The starting design was a 119-residue nanobody modelled against a plasmid stabilisation system protein from Methanomicrobiales.

Target sequence: MRYTLIYSKRAQRKLKRLPEEAAARIVRALELLAEEEYPHLQVKRLTNLPLFSLRVGTHRVILAFEHRQLVIMAVALDHRKNAYDNL

Starting nanobody: DVQLVESGGGLVQAGGSLRLSCAASGFTISEYYMYWGRQAPGKGREWVSGISEEDGYTHYAKSVKGRFTISRDNAKNTLYLQMNNLKPEDTALYYCARLNKYDDAKYYWGQGTQVTVSS

This is the structural model for those sequences.
């Protein structure tokens, strides 16, 4: 069963602020994921949560699988060495 | 300081209702993914329901969908869980949590509030 993509307003705003090429790569990757036969195998699950991440270039997309919907919750930079602190 | 304080738990008969509250301080709850989890005696933690930042998109574990409703009141900086048609299987320590946007392994959660559902 294929999923319908639902973008949160936060994800939409982030994509609009990205360089055009990076945003296009992310959107294309999500469209391909939504068409996959086994999309849950293409993403990493967050520890103890029903949230998943997909890496696209230097960015990470946070998403959820709902019945018939793939909800895109956030897009963030994937720079782990610099994003380990919530101070 | 980031602090989450749960309340509203108690003893209730099966079929009853409870509303849990999670008062947050030190941050604005609408800026983070917030969720409720629970832990039954002798079992691991189970995610129950979450609400997204800004948009307020909600989702639920299959075992509680249709019975529980997560919500928030941004003016009171408080997260809620309305629990209806409670079952003995819902007996657990309930806690609210904030997902850290920069590191999926870092959480803030409170001490929890006990919910006990008698048959």
């Amino acid at each position: 069963m294929r999923y319908t993509l639902i973008y949160s307003k936060r994800a939409q705003r982030k994509l609009k602020r990205l360089p055009e090429e990076a945003a296009a790569r992310i959107v294309r990757a999500l469209e391909l994921l939504a068409e996959e036969e086994y999309p849950h195998l293409q993403v990493k699950r967050l520890t103890n949560l029903p949230l998943f991440s997909l890496r696209v270039g230097t960015h990470r997309v946070i998403l959820a699988f709902e019945h018939r919907q793939l909800v895109i919750m956030a897009v963030a930079l994937d720079h782990r060495k610099n994003a380990y602190d919530n101070l | 300081d980031v602090q989450l304080v749960e309340s509203g738990g108690g003893l209730v008969q099966a079929g009853g209702s409870l509303r849990l509250s999670c008062a947050a301080s030190g941050f604005t709850i609408s800026e983070y993914y917030m969720y409720w989890g629970r832990q039954a005696p002798g079992k691991g933690r189970e995610w129950v329901s979450g609400i997204s930042e800004e948009d307020g998109y909600t989702h639920y574990a299959k075992s509680v969908k249709g019975r529980f409703t997560i919500s928030r009141d941004n003016a009171k900086n408080t997260l809620y869980l309305q629990m209806n048609n409670l079952k003995p299987e819902d007996t657990a320590l309930y806690y609210c949590a904030r997902l850290n946007k920069y590191d999926d392994a870092k959480y803030y959660w409170g001490q929890g509030t006990q919910v006990t559902v008698s048959s």

Numbering is sequential along each chain. The binder's Y33, Y35, W47, L99 and Y107 covered a hydrophobic patch formed by target L49, P50, L51 and M73. In CDR2, the acidic E53, E54 and D55 faced a basic target helix carrying K9, R10 and R13, while CDR3 placed K101 near the like charge of target R10. All structures and binding effects described here came from computation, not experiment.

## Mutant 1: Y102Q

Y102 in CDR3 had no lasting contact with the target. Glutamine there was predicted to be harmful, so the starting design remained the current lead. The mutant could not be placed reliably, and the contacts did not explain the loss.

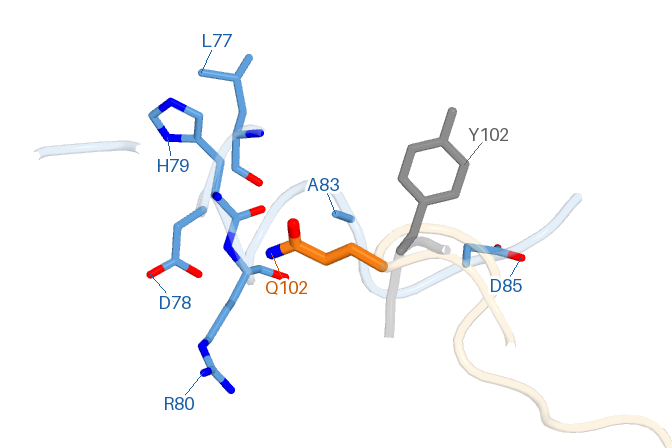
Y102Q overlaid on the earlier pose near target H79, R80 and D85, with the old side chain gray, the new one orange and target residues blue. The close-ups each come from a single predicted structure, whose polar contacts are dashed; the description keeps to bonds found in a majority of the models.

## Mutant 2: Y57F

Y57 in CDR2 rested against target E66 and V71. Removing its hydroxyl raised predicted affinity, and this became the current lead. F57 kept both contacts, binder S52 and Y102 reached target M73, and Y107 lost a hydrogen bond to the target's T47 backbone. A less polar ring may have suited the surface around V71.

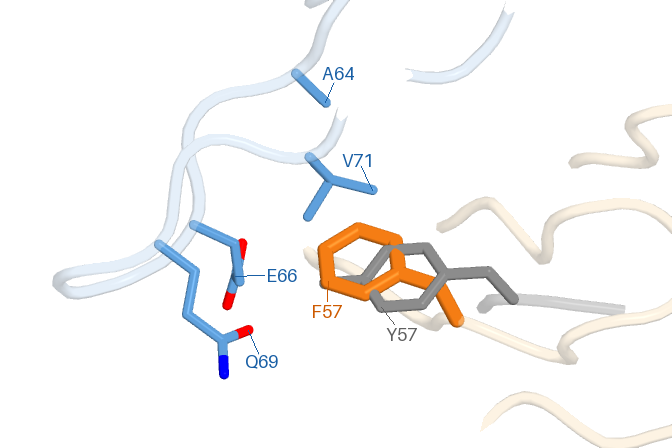
Y57F beside target A64, E66, Q69 and V71.

## Mutant 3: Y102Q and A105L

In the current lead, Y102 lay against target L51, I62, M73 and A74, while A105, also in CDR3, had no regular partner. The pair came out far behind in the prediction. No dependable pose emerged, possibly because the tyrosine's hydrophobic contacts were needed.

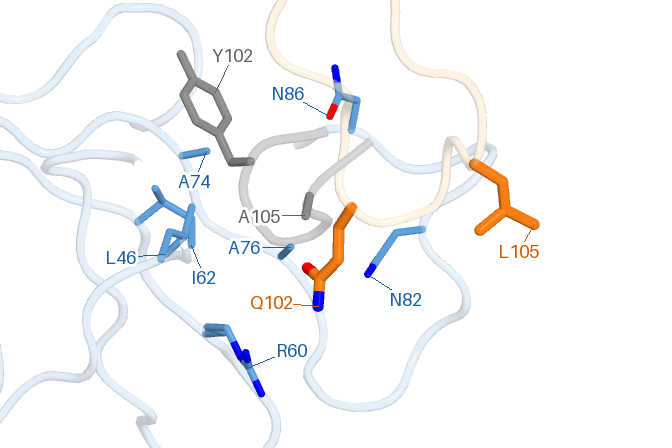
Y102Q and A105L overlaid on the earlier pose near target L46, R60, I62 and A74.

## Mutant 4: F57T and D104L

F57 touched target E66 and V71, while D104 in CDR3, originally salt-bridged to target R60, now had no consistent contact. Together the changes were computed to be strongly unfavorable. The binding mode was uncertain, and although losing the ring was a plausible cause, neither change was tested alone.

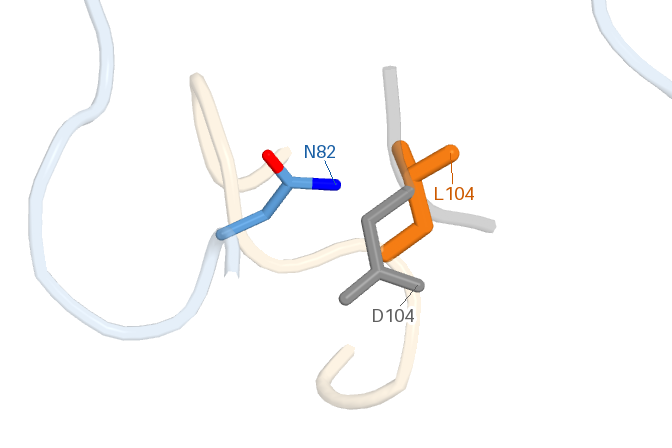
D104L overlaid on the earlier pose near target N82.

## Mutant 5: K101L and A105L

K101 only grazed target Y84, and A105 was unengaged. With two leucines, predicted affinity rose sharply, and both joined F57 in the current lead.

The pose shifted. L101 settled against target I62, M73 and A74 and hydrogen-bonded through its backbone to target R60, which L105 also leaned on. Binder Y102 left target L51 and I62 for R10, V75 and a hydrogen bond to the M73 backbone, while L99 eased off target L49. Trading a positive charge near a basic surface for nonpolar bulk probably helped, though the credit belonged to the pair.

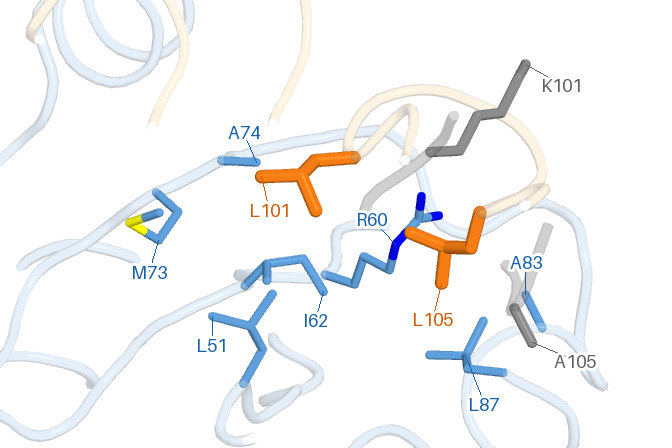
K101L and A105L with target R60, I62, M73 and A74.

## Mutant 6: H59A

H59 in CDR2 brushed target P50, L51, A64 and E66. Trimming it was predicted to be harmless but no improvement, and it was not carried forward. A59 just reached E66, and binder F57 lost its contact with that residue. The histidine apparently contributed little.

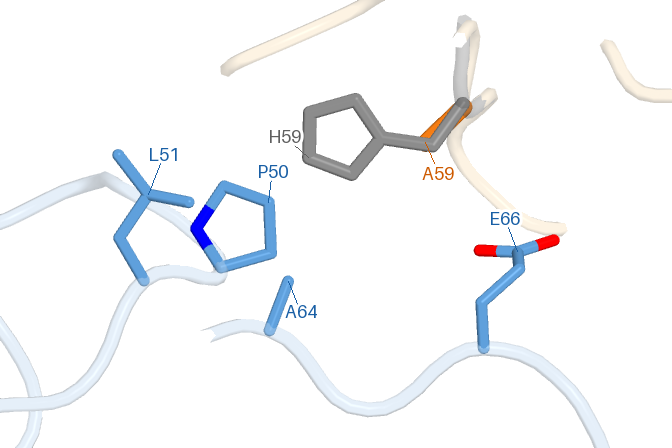
H59A near target P50, L51, A64 and E66.

## Mutant 7: Y33F and L101H

Y33 in CDR1 covered target L51 and M73, while L101 engaged R60, I62, M73 and A74. This combination was expected to hurt badly. In a shifted pose, F33 met target P50 and M73, H101 held no stable contact, and Y102 lost its bond to M73. The more polar histidine likely fitted the hydrophobic site poorly, though Y33F may have contributed.

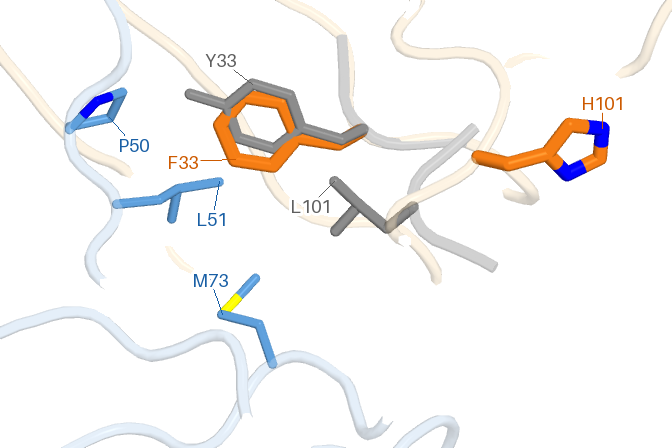
L101H and Y33F near target P50, L51 and M73, with the old binder overlaid on the new pose.

## Mutant 8: L99S

L99 in CDR3 made only glancing contact with target L46, L49 and L51. Predicted affinity fell steeply with serine. S99 skimmed L49, and despite some new contacts elsewhere, binder L101 and Y102 lost their hydrogen bonds to target R60 and M73. This suggested that L99 supported the shape of CDR3.

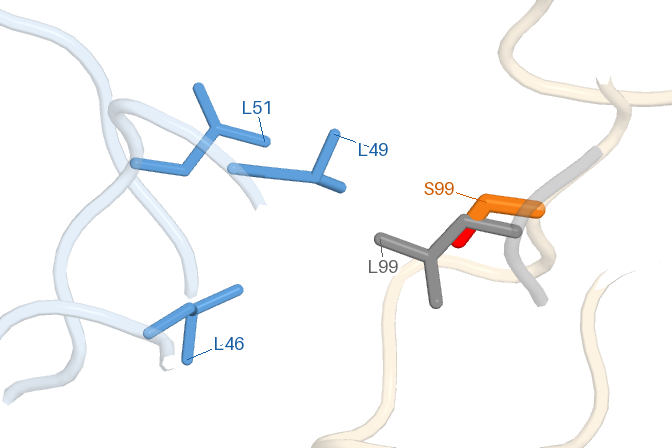
L99S beside target L46, L49 and L51.

## Mutant 9: Y102Q

Y102 now lay along target R10, A74 and V75 and hydrogen-bonded to the backbones of A11 and M73. Glutamine came out ahead in the prediction and entered the current lead. Q102 retained R10 and A74, the backbone of binder E31 gained a hydrogen bond to R10, and L101 let go of A74.

The same change had been unfavorable in the starting design. The leucines had probably moved this position into a setting beside R10 where a flexible polar side chain fitted better.

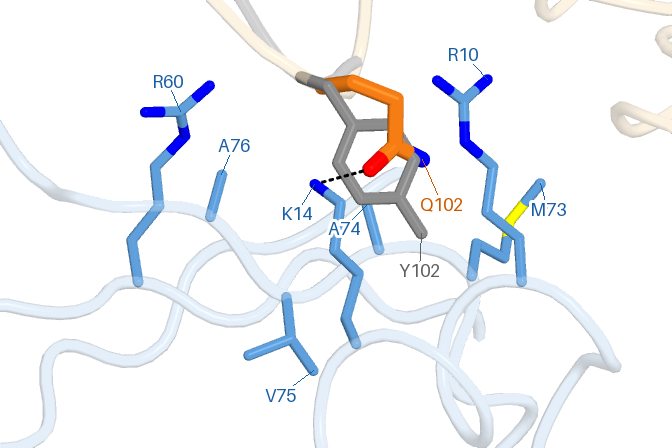
Y102Q with target R10, M73, A74 and V75.

## Mutant 10: E53W and E54Q

E53 and E54 formed salt bridges with target R10 and R13, respectively. Replacing both was predicted to be very harmful. The binder had no well-defined placement, plausibly because two charges complementing the basic helix were gone and a bulky ring had been added.

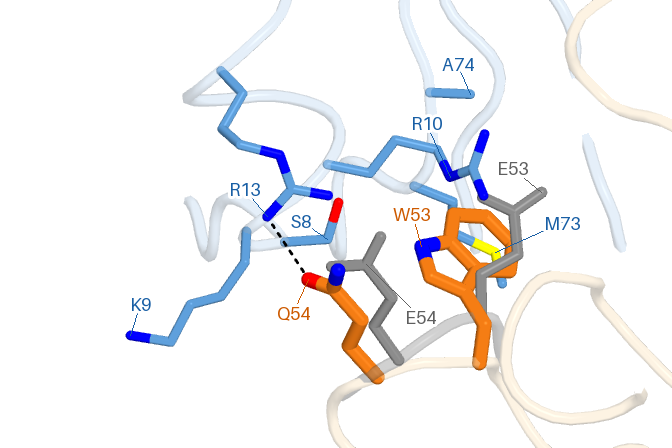
E53W and E54Q near target K9, R10 and R13.

## Mutant 11: E54Q and L105P

E54 paired with target R13, and L105 leaned on target R60. The mutant fell far behind in the prediction. Q54 only brushed R10 and R13, P105 found no lasting partner, and binder L101 and Q102 lost target M73 and A74, respectively. Both the missing charge and proline's constraint on the loop could have mattered.

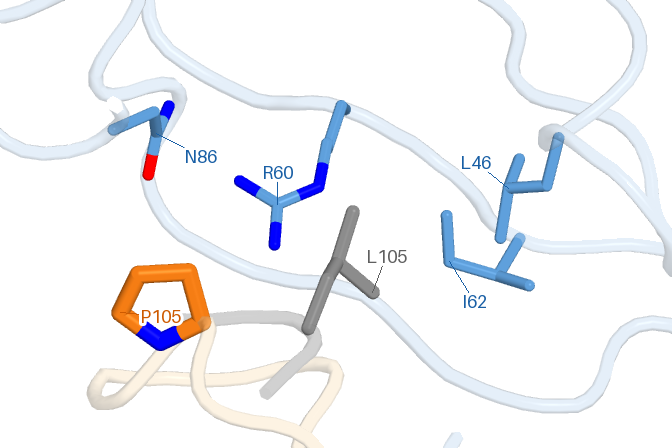
L105P near target L46, R60, I62 and N86.

## Mutant 12: Q102D and D104F

Q102 contacted target R10 and A74, while D104 sat at the edge of target R60. The changes were computed to be highly unfavorable. D102 formed a salt bridge with R10 and F104 rested on R60, but L101 lost its hydrogen bond to R60 and its contact with target I62. Those losses may have outweighed the gains.

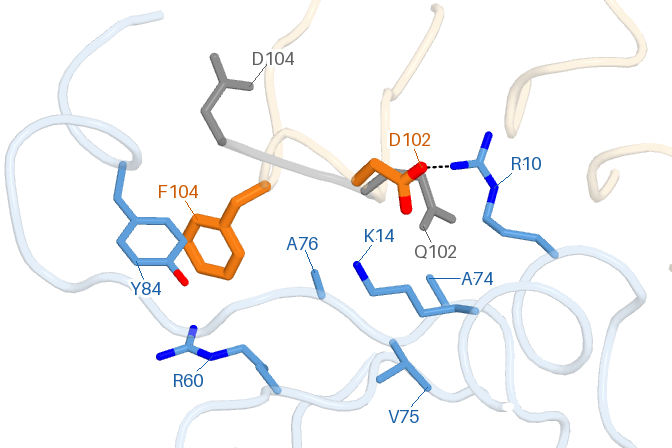
Q102D and D104F with target R10, R60 and A74.

## Mutant 13: Q102I

Isoleucine replaced the glutamine lying against target R10 and A74. Predicted affinity dropped substantially. I102 kept R10 and gained a backbone hydrogen bond to target R60, but lost A74. A branched nonpolar residue may have suited this spot poorly, though the contacts hardly explained so large an effect.

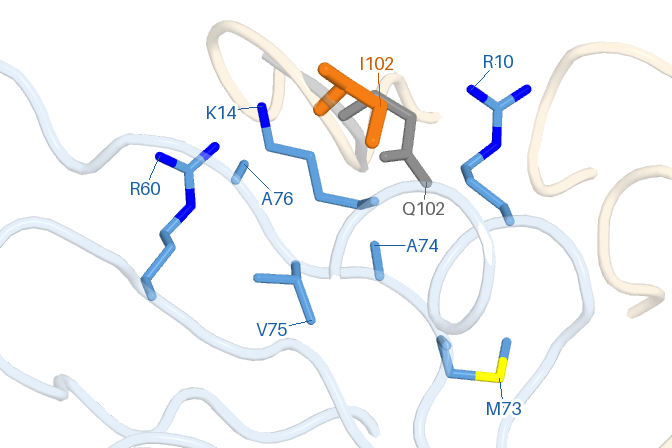
Q102I with target R10, R60 and A74.

## Mutant 14: E53R

E53 was salt-bridged to target R10. Reversing its charge was expected to hurt severely. No trustworthy pose was found, and repulsion between the two arginines was the simplest reading.

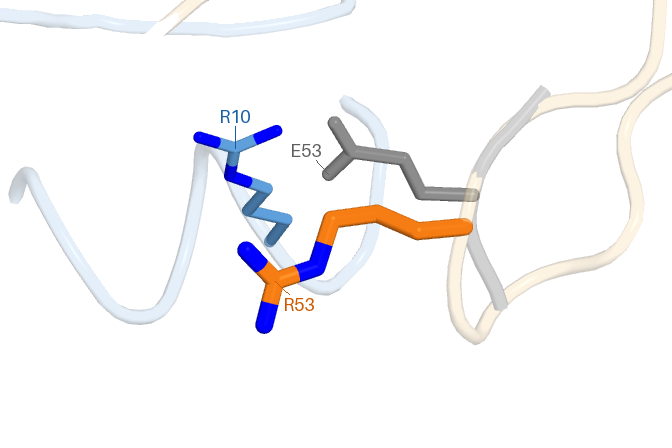
E53R beside target R10.

## Mutant 15: L99S

With Q102 in place, L99 still lightly touched target L46, L49 and L51. Serine again came out far behind in the prediction. S99 grazed only L49, and binder L101 and E31 lost their backbone hydrogen bonds to target R60 and R10. Losing the L101 bond in both backgrounds strengthened the case for L99 as a loop support.

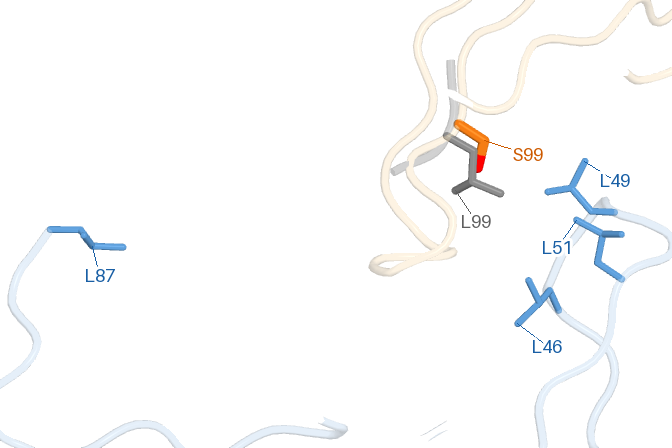
L99S near target L46, L49, L51 and L87.

## Mutant 16: F57T and Q102Y

F57 sat on target E66 and V71, and Q102 on target R10 and A74. The computed effect was a large loss, with no reliable pose. Restoring tyrosine undid an earlier gain, and threonine was probably too small to replace the ring at 57, although F57T was never isolated.

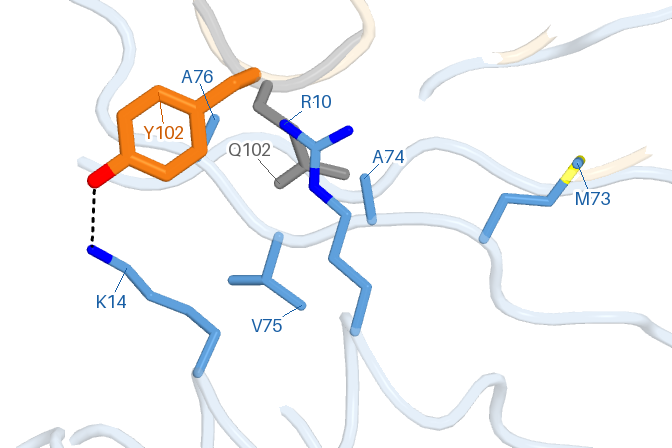
Q102Y near target R10, M73, A74 and V75.

## Mutant 17: L105D

L105 lay against target R60. Aspartate was predicted to be very harmful. D105 formed no salt bridge or other persistent contact, binder D103 lost its backbone hydrogen bond to R60, and L101 and Q102 lost packing contacts. The position seemed to need nonpolar bulk alongside the arginine more than an opposite charge.

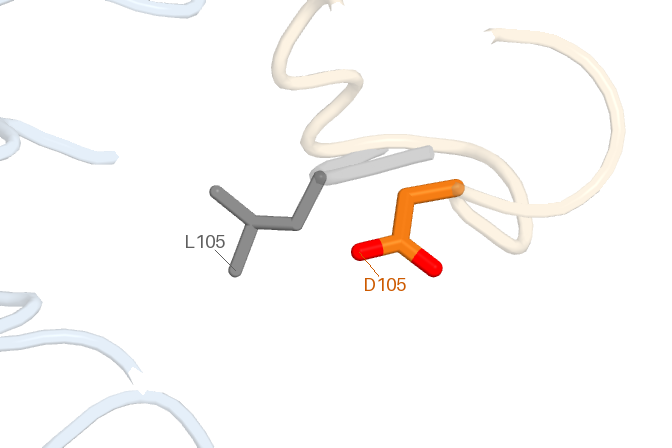
L105D with the old binder overlaid on the new pose and no target residue near enough to draw.

## Mutant 18: E54S

E54 formed an ion pair with target R13. Predicted affinity fell with serine. S54 made only a faint contact with target R10, so the missing salt bridge was the likely cost.

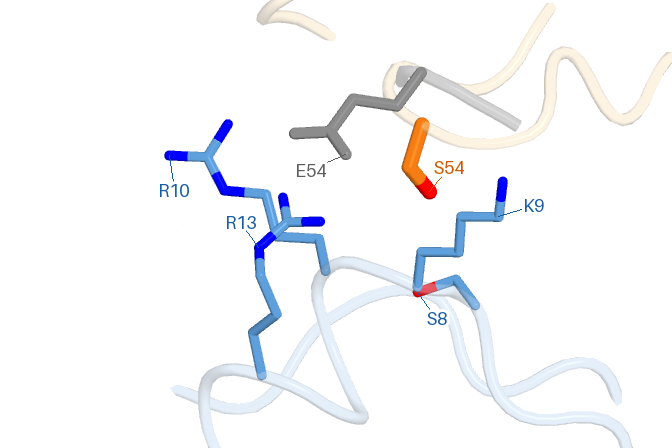
E54S near target S8, K9, R10 and R13.

## Mutant 19: E53D and Q102D

E53 paired with target R10, while Q102 touched R10 and A74. The two aspartates were computed to be unfavorable. Both formed salt bridges with R10, and the A74 contact passed from position 102 to L101. Two short acids sharing one arginine may have been redundant, but the contacts gave no clear cause.

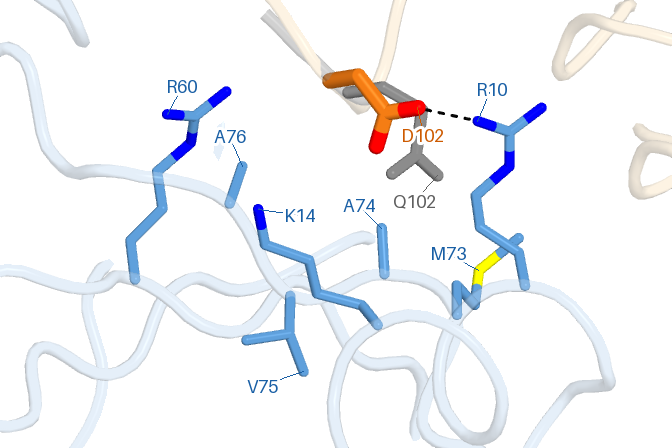
Q102D with target R10, K14 and A74.

## The best design and what the predictions favored

Mutant 9 was the best overall. It carried Y57F, K101L, Y102Q and A105L, had a confidently modelled interface, and came out far ahead of the start in predicted affinity.

Final nanobody: DVQLVESGGGLVQAGGSLRLSCAASGFTISEYYMYWGRQAPGKGREWVSGISEEDGFTHYAKSVKGRFTISRDNAKNTLYLQMNNLKPEDTALYYCARLNLQDDLKYYWGQGTQVTVSS

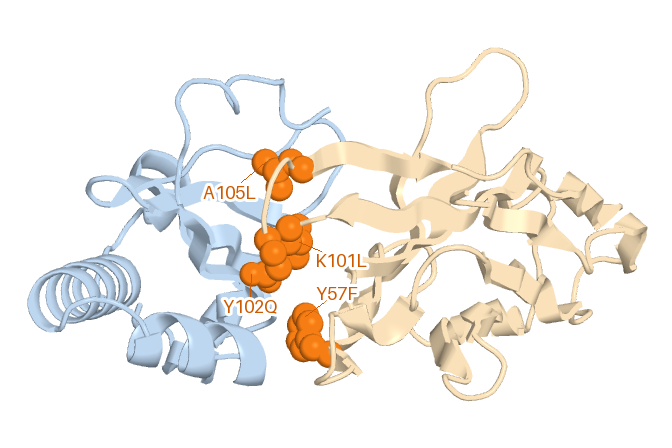
The whole final complex, with the target pale blue, the binder pale orange and the side chains that differ from the start as orange spheres.

The predictions favored hydrophobic coverage of the target's strands and neighboring loop. Binder Y33, Y35, W47 and Y107 covered the L49 to L51 and M73 patch, with phenylalanine at 57 against V71, leucine at 101 against I62 and M73, and leucine at 105 beside R60. Leucine was also preferred at 99, probably to position CDR3 for its backbone hydrogen bonds to R60.

Facing the basic helix, they favored glutamates at binder 53 and 54 for target R10 and R13, and neutral, polar glutamine at 102 once L101 and L105 were present. Position 59 tolerated alanine. The predictions argued against a positive charge at 53, losing the acid at 54, serine at 99, isoleucine at 102 and aspartate at 105. Threonine at 57, histidine at 101 and aspartate at 102 also looked unfavorable, though each was seen only alongside another change.